Side-chain replacements in a minibinder directed at a short-chain dehydrogenase

The target was an NAD(P)-dependent dehydrogenase of the short-chain alcohol dehydrogenase family, from Bacteroidota.

Target sequence: MNFKNKIVLITGANSGIGNALAEKLIAEKYYVIGTSRNGKIENIKSKNLFVVALDVTNQKSIENANKLIRNKFNGIDILVNNAGIGPDLDKTEPDLESLRATFETNVFGLVNFTETVLDLVNQNGKILNISSIMATLNRTAKIDSTAYRMSKAALNMYTKTLSARLKDRNIDVNSIHPGWVNTKLSTKGAPLSTEFSANGIFKLIETEMKTGTFWNAELQEEMLW

Starting binder sequence: GKRPMTKKEYKEQYLPEVQAATVAAVKGNYGPLYALASKLNKHEQVLLNDVVAEVRAELRAAR

The two are predicted to dock like this:
Amino acid sequence: MNFKNKIVLITGANSGIGNALAEKLIAEKYYVIGTSRNGKIENIKSKNLFVVALDVTNQKSIENANKLIRNKFNGIDILVNNAGIGPDLDKTEPDLESLRATFETNVFGLVNFTETVLDLVNQNGKILNISSIMATLNRTAKIDSTAYRMSKAALNMYTKTLSARLKDRNIDVNSIHPGWVNTKLSTKGAPLSTEFSANGIFKLIETEMKTGTFWNAELQEEMLW
Amino acid sequence: GKRPMTKKEYKEQYLPEVQAATVAAVKGNYGPLYALASKLNKHEQVLLNDVVAEVRAELRAAR
């Protein structure tokens, strides 16, 4: 009952975790606004899906997506910032091109899009930032994927600062580790399906997570930063 | 081709393994969970995630 007619905006919903999450939420009677760079999500046919073209690195694309969404919807209840890239995953030495590209999408684009649509998020709504356990500072250091790890740590800080800003609107903001999921953007050997991860993220959407915290979708547990 | 396994059927077959894997994962050792998941199809992985959530809830309540 309390989830019927809730509207969820998912960036990067055409593949991977975002696609599986869109399918899961539609099955659970949510209405989904799904984005993709080319404006197509061809594997999902549903009256409860509205597709929007969005490239978070492109200002005009962000403005166009914002206008289309506002033309059709008075507000959204949940924003899932899932769009991301990992060109240096499994590589030991970062290079400037990978660093710039990674930050442009995973940090700058995510922040720019979120801030552009922020007043569309309803009071008492939620923002979920798809981050990674790879961002944590409390674990043994790893030598791989430096740009990706840095970008997700930056995203984690945005989660904290935005959560503090949005307390007056009672909008919760959390970072989510989706699991070690087998996608085109995963490190080698990832054993979890996108469906496993989407099911875990769905459970967290329905969980009262303290705002400004980091959660593991694999176990539905709060994590240390 | 067979009909999808139910959560009840999954638990009847795998609950001890899921319990052990969940306890290990809570302690930071995800190896057992990932080994179990790698043997499962997409539907069964959703059931695994559901049962993990139940086991975690039971572990929290038992403290």

All structures and binding effects described here were computed, and would need to be confirmed by experiment.

The first mutant carried L48D in helix 3 of the binder, where leucine had rested against target F196. Its complex was predicted to be far looser than that of the parent sequence, the best design at any given stage, so the replacement was dropped. No reliable binding pose emerged. Aspartate probably removed a hydrophobic contact while placing a poorly solvated charge beside the aromatic ring.

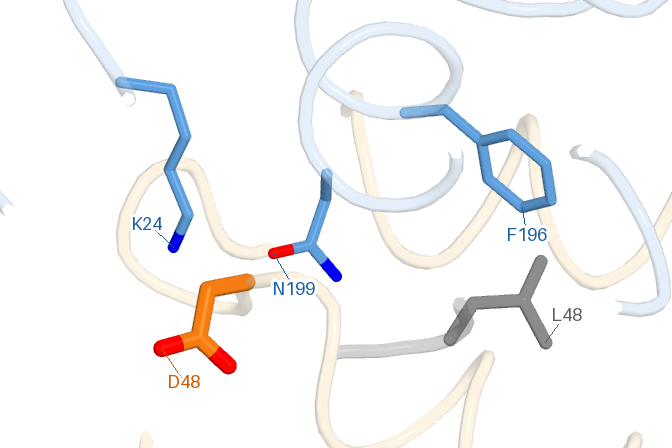
L48D superimposed on the parent pose near target K24, F196 and N199, with the old side chain in gray, the new one in orange and target residues in blue. Throughout, dashed lines are the polar contacts of just the one model drawn; the text goes by what most predictions agree on, which may be fewer bonds.

V46E replaced a helix 3 valine that lay against target E195 and N199. It made predicted binding much weaker. The binder could not be placed with confidence, plausibly because glutamate gave up the valine's compact packing and brought a negative charge next to target E195.

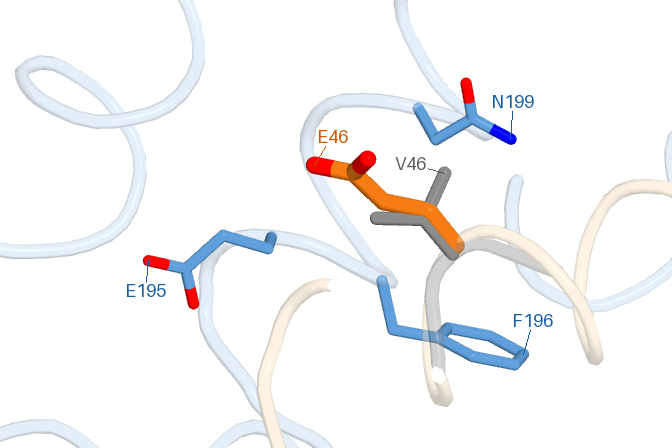
V46E superimposed on the parent pose, with target E195, F196 and N199.

N49I altered a helix 3 asparagine that touched target F196 and N199 and formed hydrogen bonds to N199 and the G200 backbone. The modelled interaction lost strength against the parent sequence. Isoleucine contacted target F196, G200 and E218, but its side chain could form no hydrogen bonds. Binder V46 and D50 also lost their contacts with target N199, and binder R60 its salt bridge to target E221, suggesting that the amide supported a wider network.

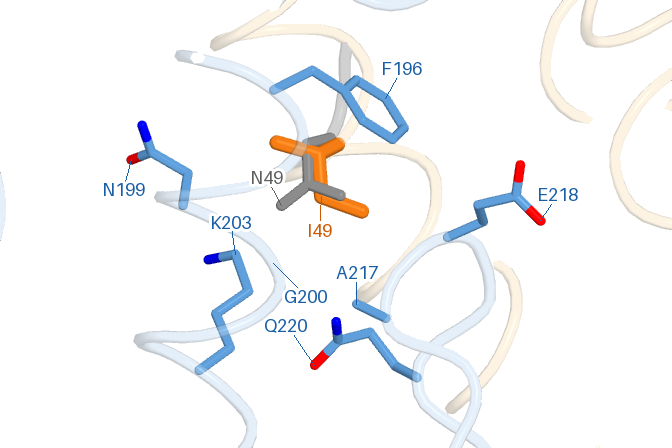
N49I with target F196, N199, G200, K203, A217, E218 and Q220.

Binding was next evaluated for L48K, at the leucine adjoining target F196, and the replacement was predicted to hurt it severely. No dependable pose was obtained. Since charges of both signs fared badly, this position appeared to need a nonpolar partner for the ring.

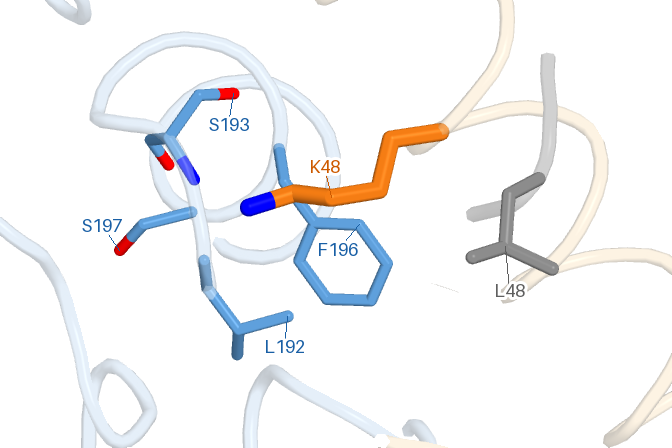
L48K superimposed on the parent pose, with target L192, S193, F196 and S197.

Y30R replaced a helix 2 tyrosine that was hydrogen-bonded to target N216 and leaned on E218 and L219. With Y30R, the binder was predicted to hold the target more firmly, and this mutant became the parent sequence. Arginine formed salt bridges with target E218 and E221, while binder R60 lost its bridge to E221. A positive charge probably suited this acidic patch well enough to outweigh the contacts given up.

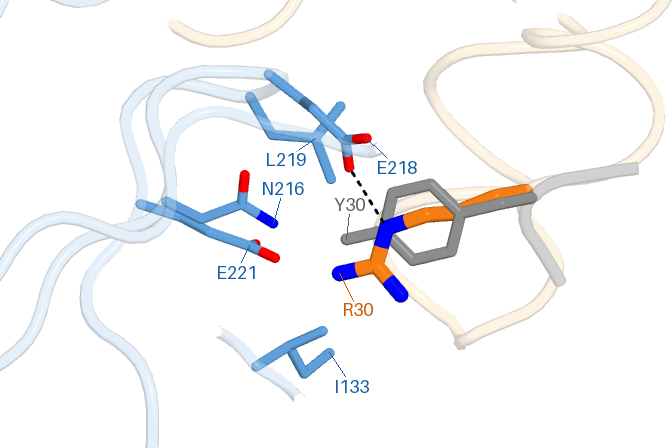
Y30R with target I133, N216, E218, L219 and E221.

V46S put serine in place of the valine beside target E195 and N199. The resulting complex was expected to be far looser than with the parent sequence. Serine only grazed target E195, F196 and N199, and a new hydrogen bond from binder N49 to the target A217 backbone did not compensate. Together with V46E, this suggested that the valine's nonpolar bulk mattered.

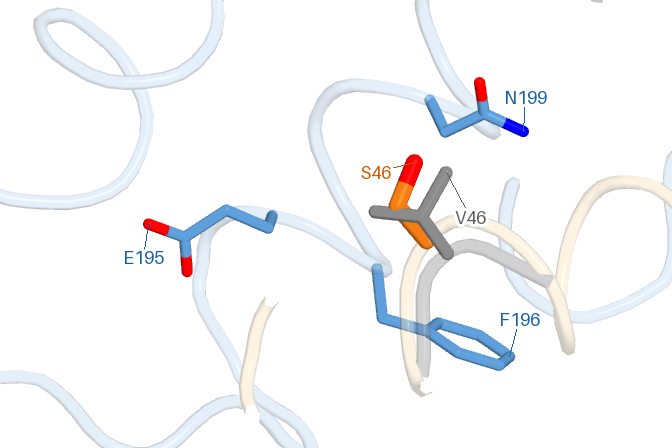
V46S with target E195, F196 and N199.

R60T changed an arginine late in helix 3, which by this stage formed a hydrogen bond to the backbone of target Q220. The replacement made computed binding weaker. Threonine had no persistent target contact, and binder Q45 no longer packed against target S193. The shorter side chain was presumably unable to span the distance to the target strand.

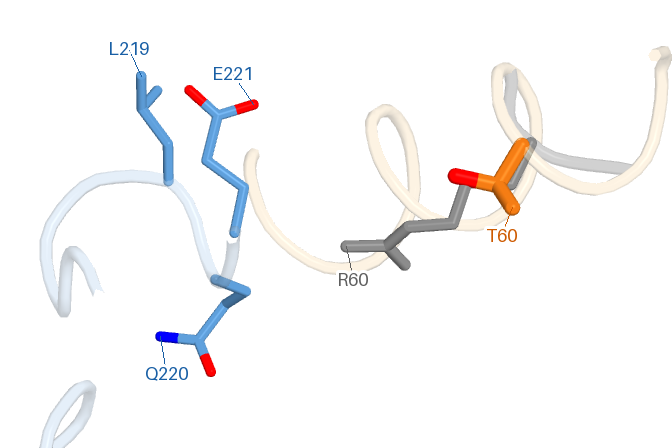
R60T with target L219, Q220 and E221.

N49Y introduced an aromatic ring at the asparagine that bonded to target N199 and the G200 backbone. The predicted interaction lost much of its strength relative to the parent sequence. Tyrosine lay against target F196, N199 and G200 and bonded to Q220, but the original hydrogen bonds disappeared. Binder V46 lost contact with target N199, and binder D50 lost its bonds to N199 and K203. As with isoleucine, a bulkier residue seemed to disturb the polar network around the small amide.

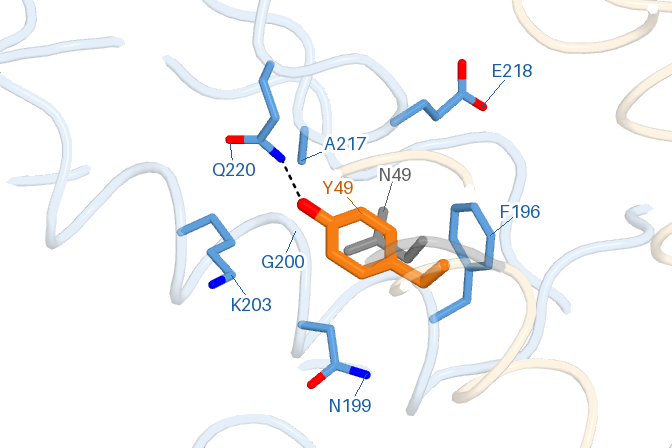
N49Y with target F196, N199, G200, K203, A217, E218 and Q220.

S38R replaced a helix 2 serine that had no lasting contact with the target. When evaluated, it was predicted to help binding, and it joined Y30R in the parent sequence. Arginine formed a hydrogen bond to the backbone of target G189 and settled against P191. Its length probably extended the interface along this loop at no cost to existing contacts.

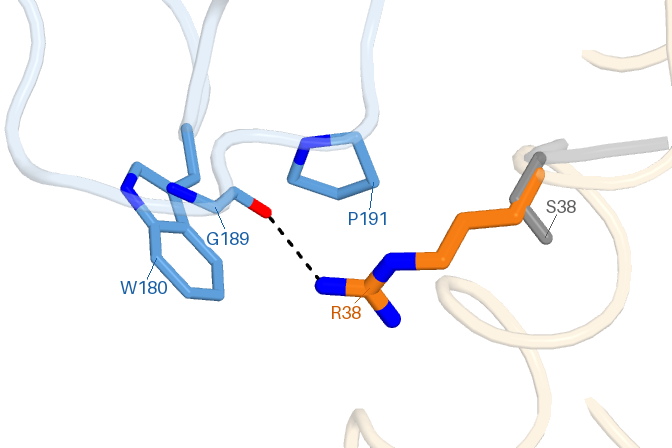
S38R with target W180, G189 and P191.

D50G removed a helix 3 side chain that made a hydrogen bond to target N199 and a salt bridge to K203. With D50G, the modelled binder held the target far less firmly. Glycine scarcely reached either residue, although binder L33 and R56 gained packing against target E218 and E221, respectively. Loss of the polar bonds was the likely cause, perhaps compounded by glycine's low helix propensity.

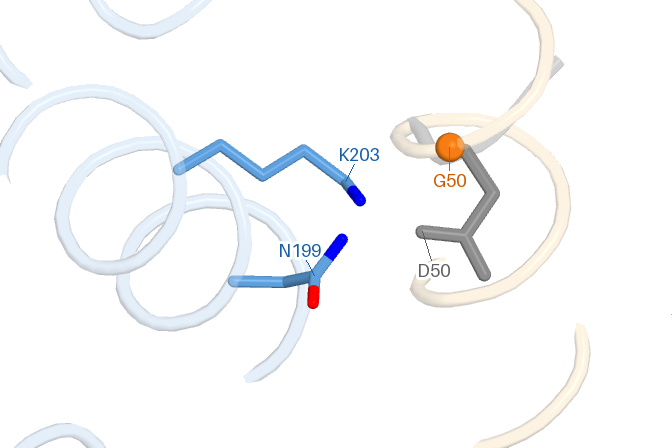
D50G with target N199 and K203.

D50A substituted alanine for the same partner of target N199 and K203. The complex was predicted to be much looser than with the parent sequence. Alanine merely brushed K203, and binder V52 and A53 lost their respective contacts with target L219 and K203. Because alanine favors helices, the missing carboxylate explained both mutants at this position better than backbone flexibility did.

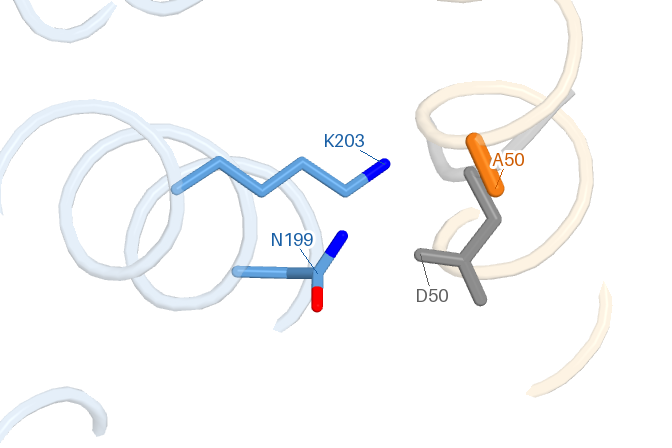
D50A with target N199 and K203.

Q45W replaced a helix 3 glutamine that bonded to the backbone of target P191 and S193 and nestled against L192 and F196. It made predicted binding far weaker. No trustworthy pose was found. The rigid indole was probably too large for this site and unable to reproduce the amide's hydrogen bonds.

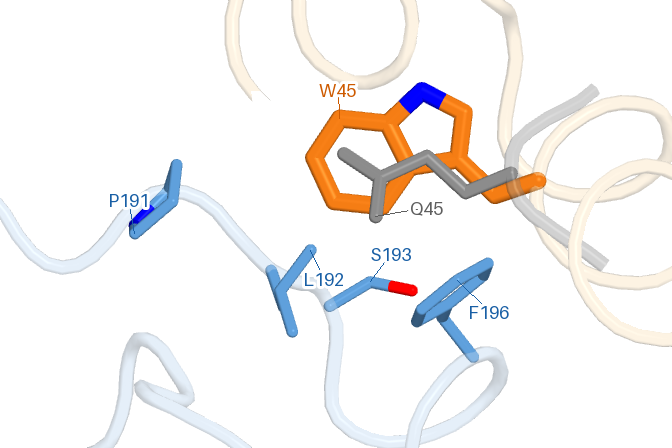
Q45W with target P191, L192, S193 and F196.

R63E reversed the charge of the binder's C-terminal residue, which lay in a loop without stable target contacts. The computed interaction kept about the strength of the parent sequence, and the replacement was not retained. Glutamate likewise made no regular contact, consistent with a position outside the interface.

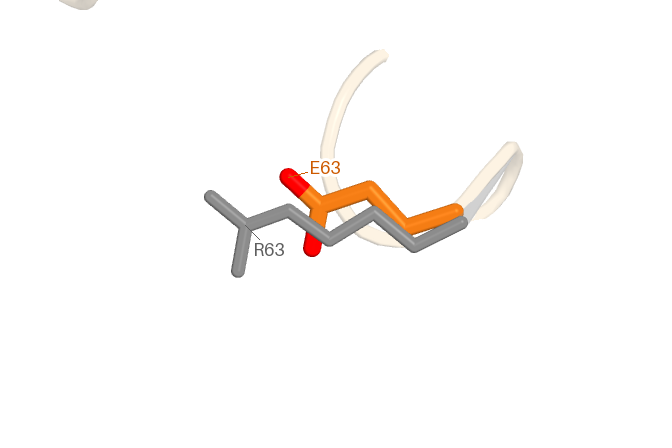
R63E, with no target residue near enough to be drawn.

Binding was also evaluated for Q45S, which shortened the glutamine bonded to the backbone of target P191 and S193. It was predicted to hurt binding. Serine formed a hydrogen bond to target S193 and still touched F196, but lost the backbone bonds and the L192 contact. Both replacements here suggested that the site favored glutamine's combination of reach, slimness and polarity.

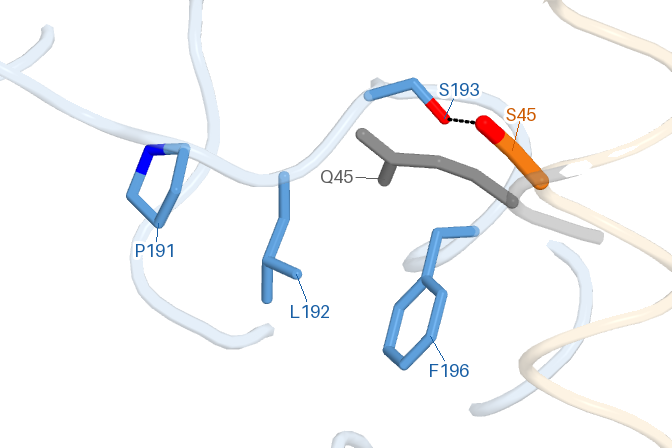
Q45S with target P191, L192, S193 and F196.

Y34F removed the hydroxyl from a helix 2 tyrosine that sat among target W180, P191, L192 and E218 and formed a hydrogen bond to E218. With Y34F, the binder was expected to hold the target much less firmly. Phenylalanine preserved all the packing and lost only the hydrogen bond, pointing to the pairing of hydroxyl and carboxylate as a major contribution.

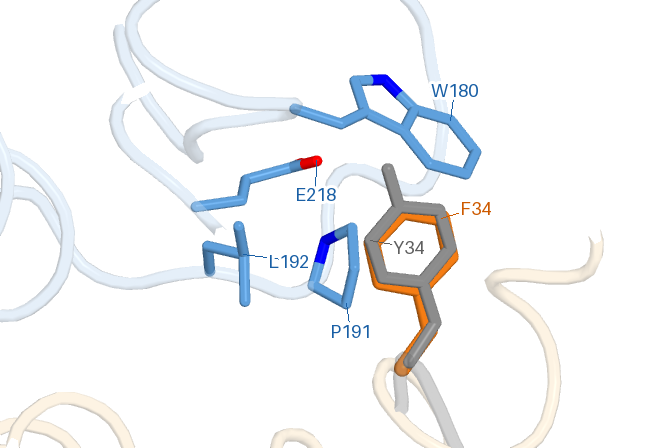
Y34F with target W180, P191, L192 and E218.

V18T placed a polar residue of similar shape at a helix 1 valine with no sustained target contact. The complex was predicted to be tighter than with the parent sequence, and V18T was carried forward. Threonine did not engage the target either, although binder N49 gained a hydrogen bond to the target A217 backbone. An indirect effect was possible, but the contacts did not clearly explain the gain.

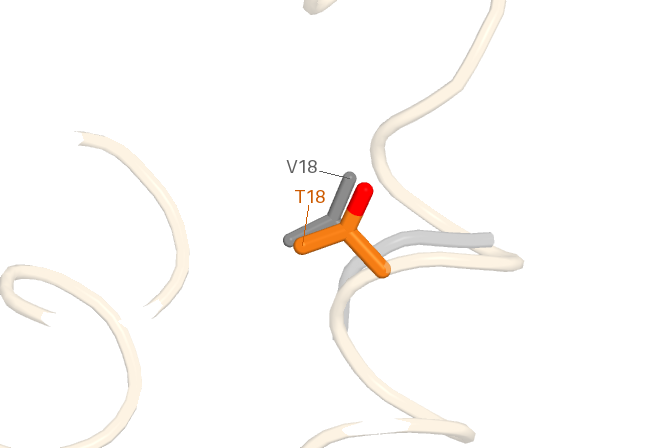
V18T, with no target residue near enough to be drawn.

L33K replaced a helix 2 leucine that made only glancing contact with target L219. It made modelled binding much weaker. Lysine packed against target E218 and formed a salt bridge with it, but binder R30 lost its own bridge to that residue, and binder N49 lost its bond to target A217. The lysine may have competed with R30 for the same carboxylate, and removing leucine may also have loosened the binder's own packing.

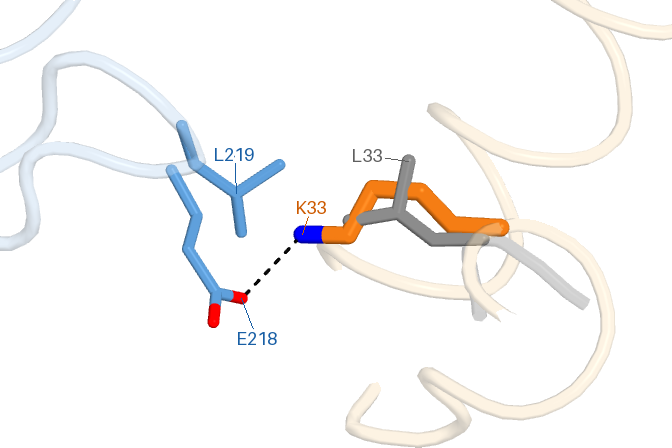
L33K with target E218 and L219.

The best design of the series combined V18T, Y30R and S38R. It had a confidently modelled interface and was predicted to bind far better than the starting binder.

Final binder sequence: GKRPMTKKEYKEQYLPETQAATVAAVKGNRGPLYALARKLNKHEQVLLNDVVAEVRAELRAAR

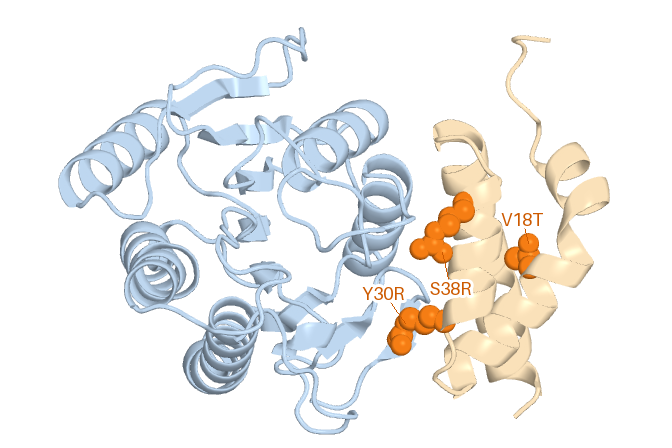
The whole final complex, with the target in pale blue, the binder in pale orange and side chains that differ from the start as orange spheres.

Overall, the predictions favored a binder whose helix 3 combined nonpolar packing with closely fitted polar groups. Binder L48 supplied a hydrophobic side chain against target F196, and V46 a compact one against target E195 and N199. The amide of binder Q45 engaged the target backbone at P191 and S193, that of N49 engaged target N199, G200 and A217, and the carboxylate of D50 paired with target N199 and K203. On helix 2, the preferred residues were tyrosine at position 34, with its hydroxyl on target E218, and arginine at position 30, which in the final model bridged to E218 despite the like charge of target R139 nearby. Long arginines at binder positions 38 and 60 reached the target backbone at G189 and Q220, and threonine was favored at position 18 for reasons that remained unclear. The predictions argued against charge at binder position 48, acidic or small polar residues at 46, bulkier residues at 45 and 49, shorter ones at 45, 50 and 60, loss of the hydroxyl at 34, and a lysine at 33 that could compete for an acid already paired.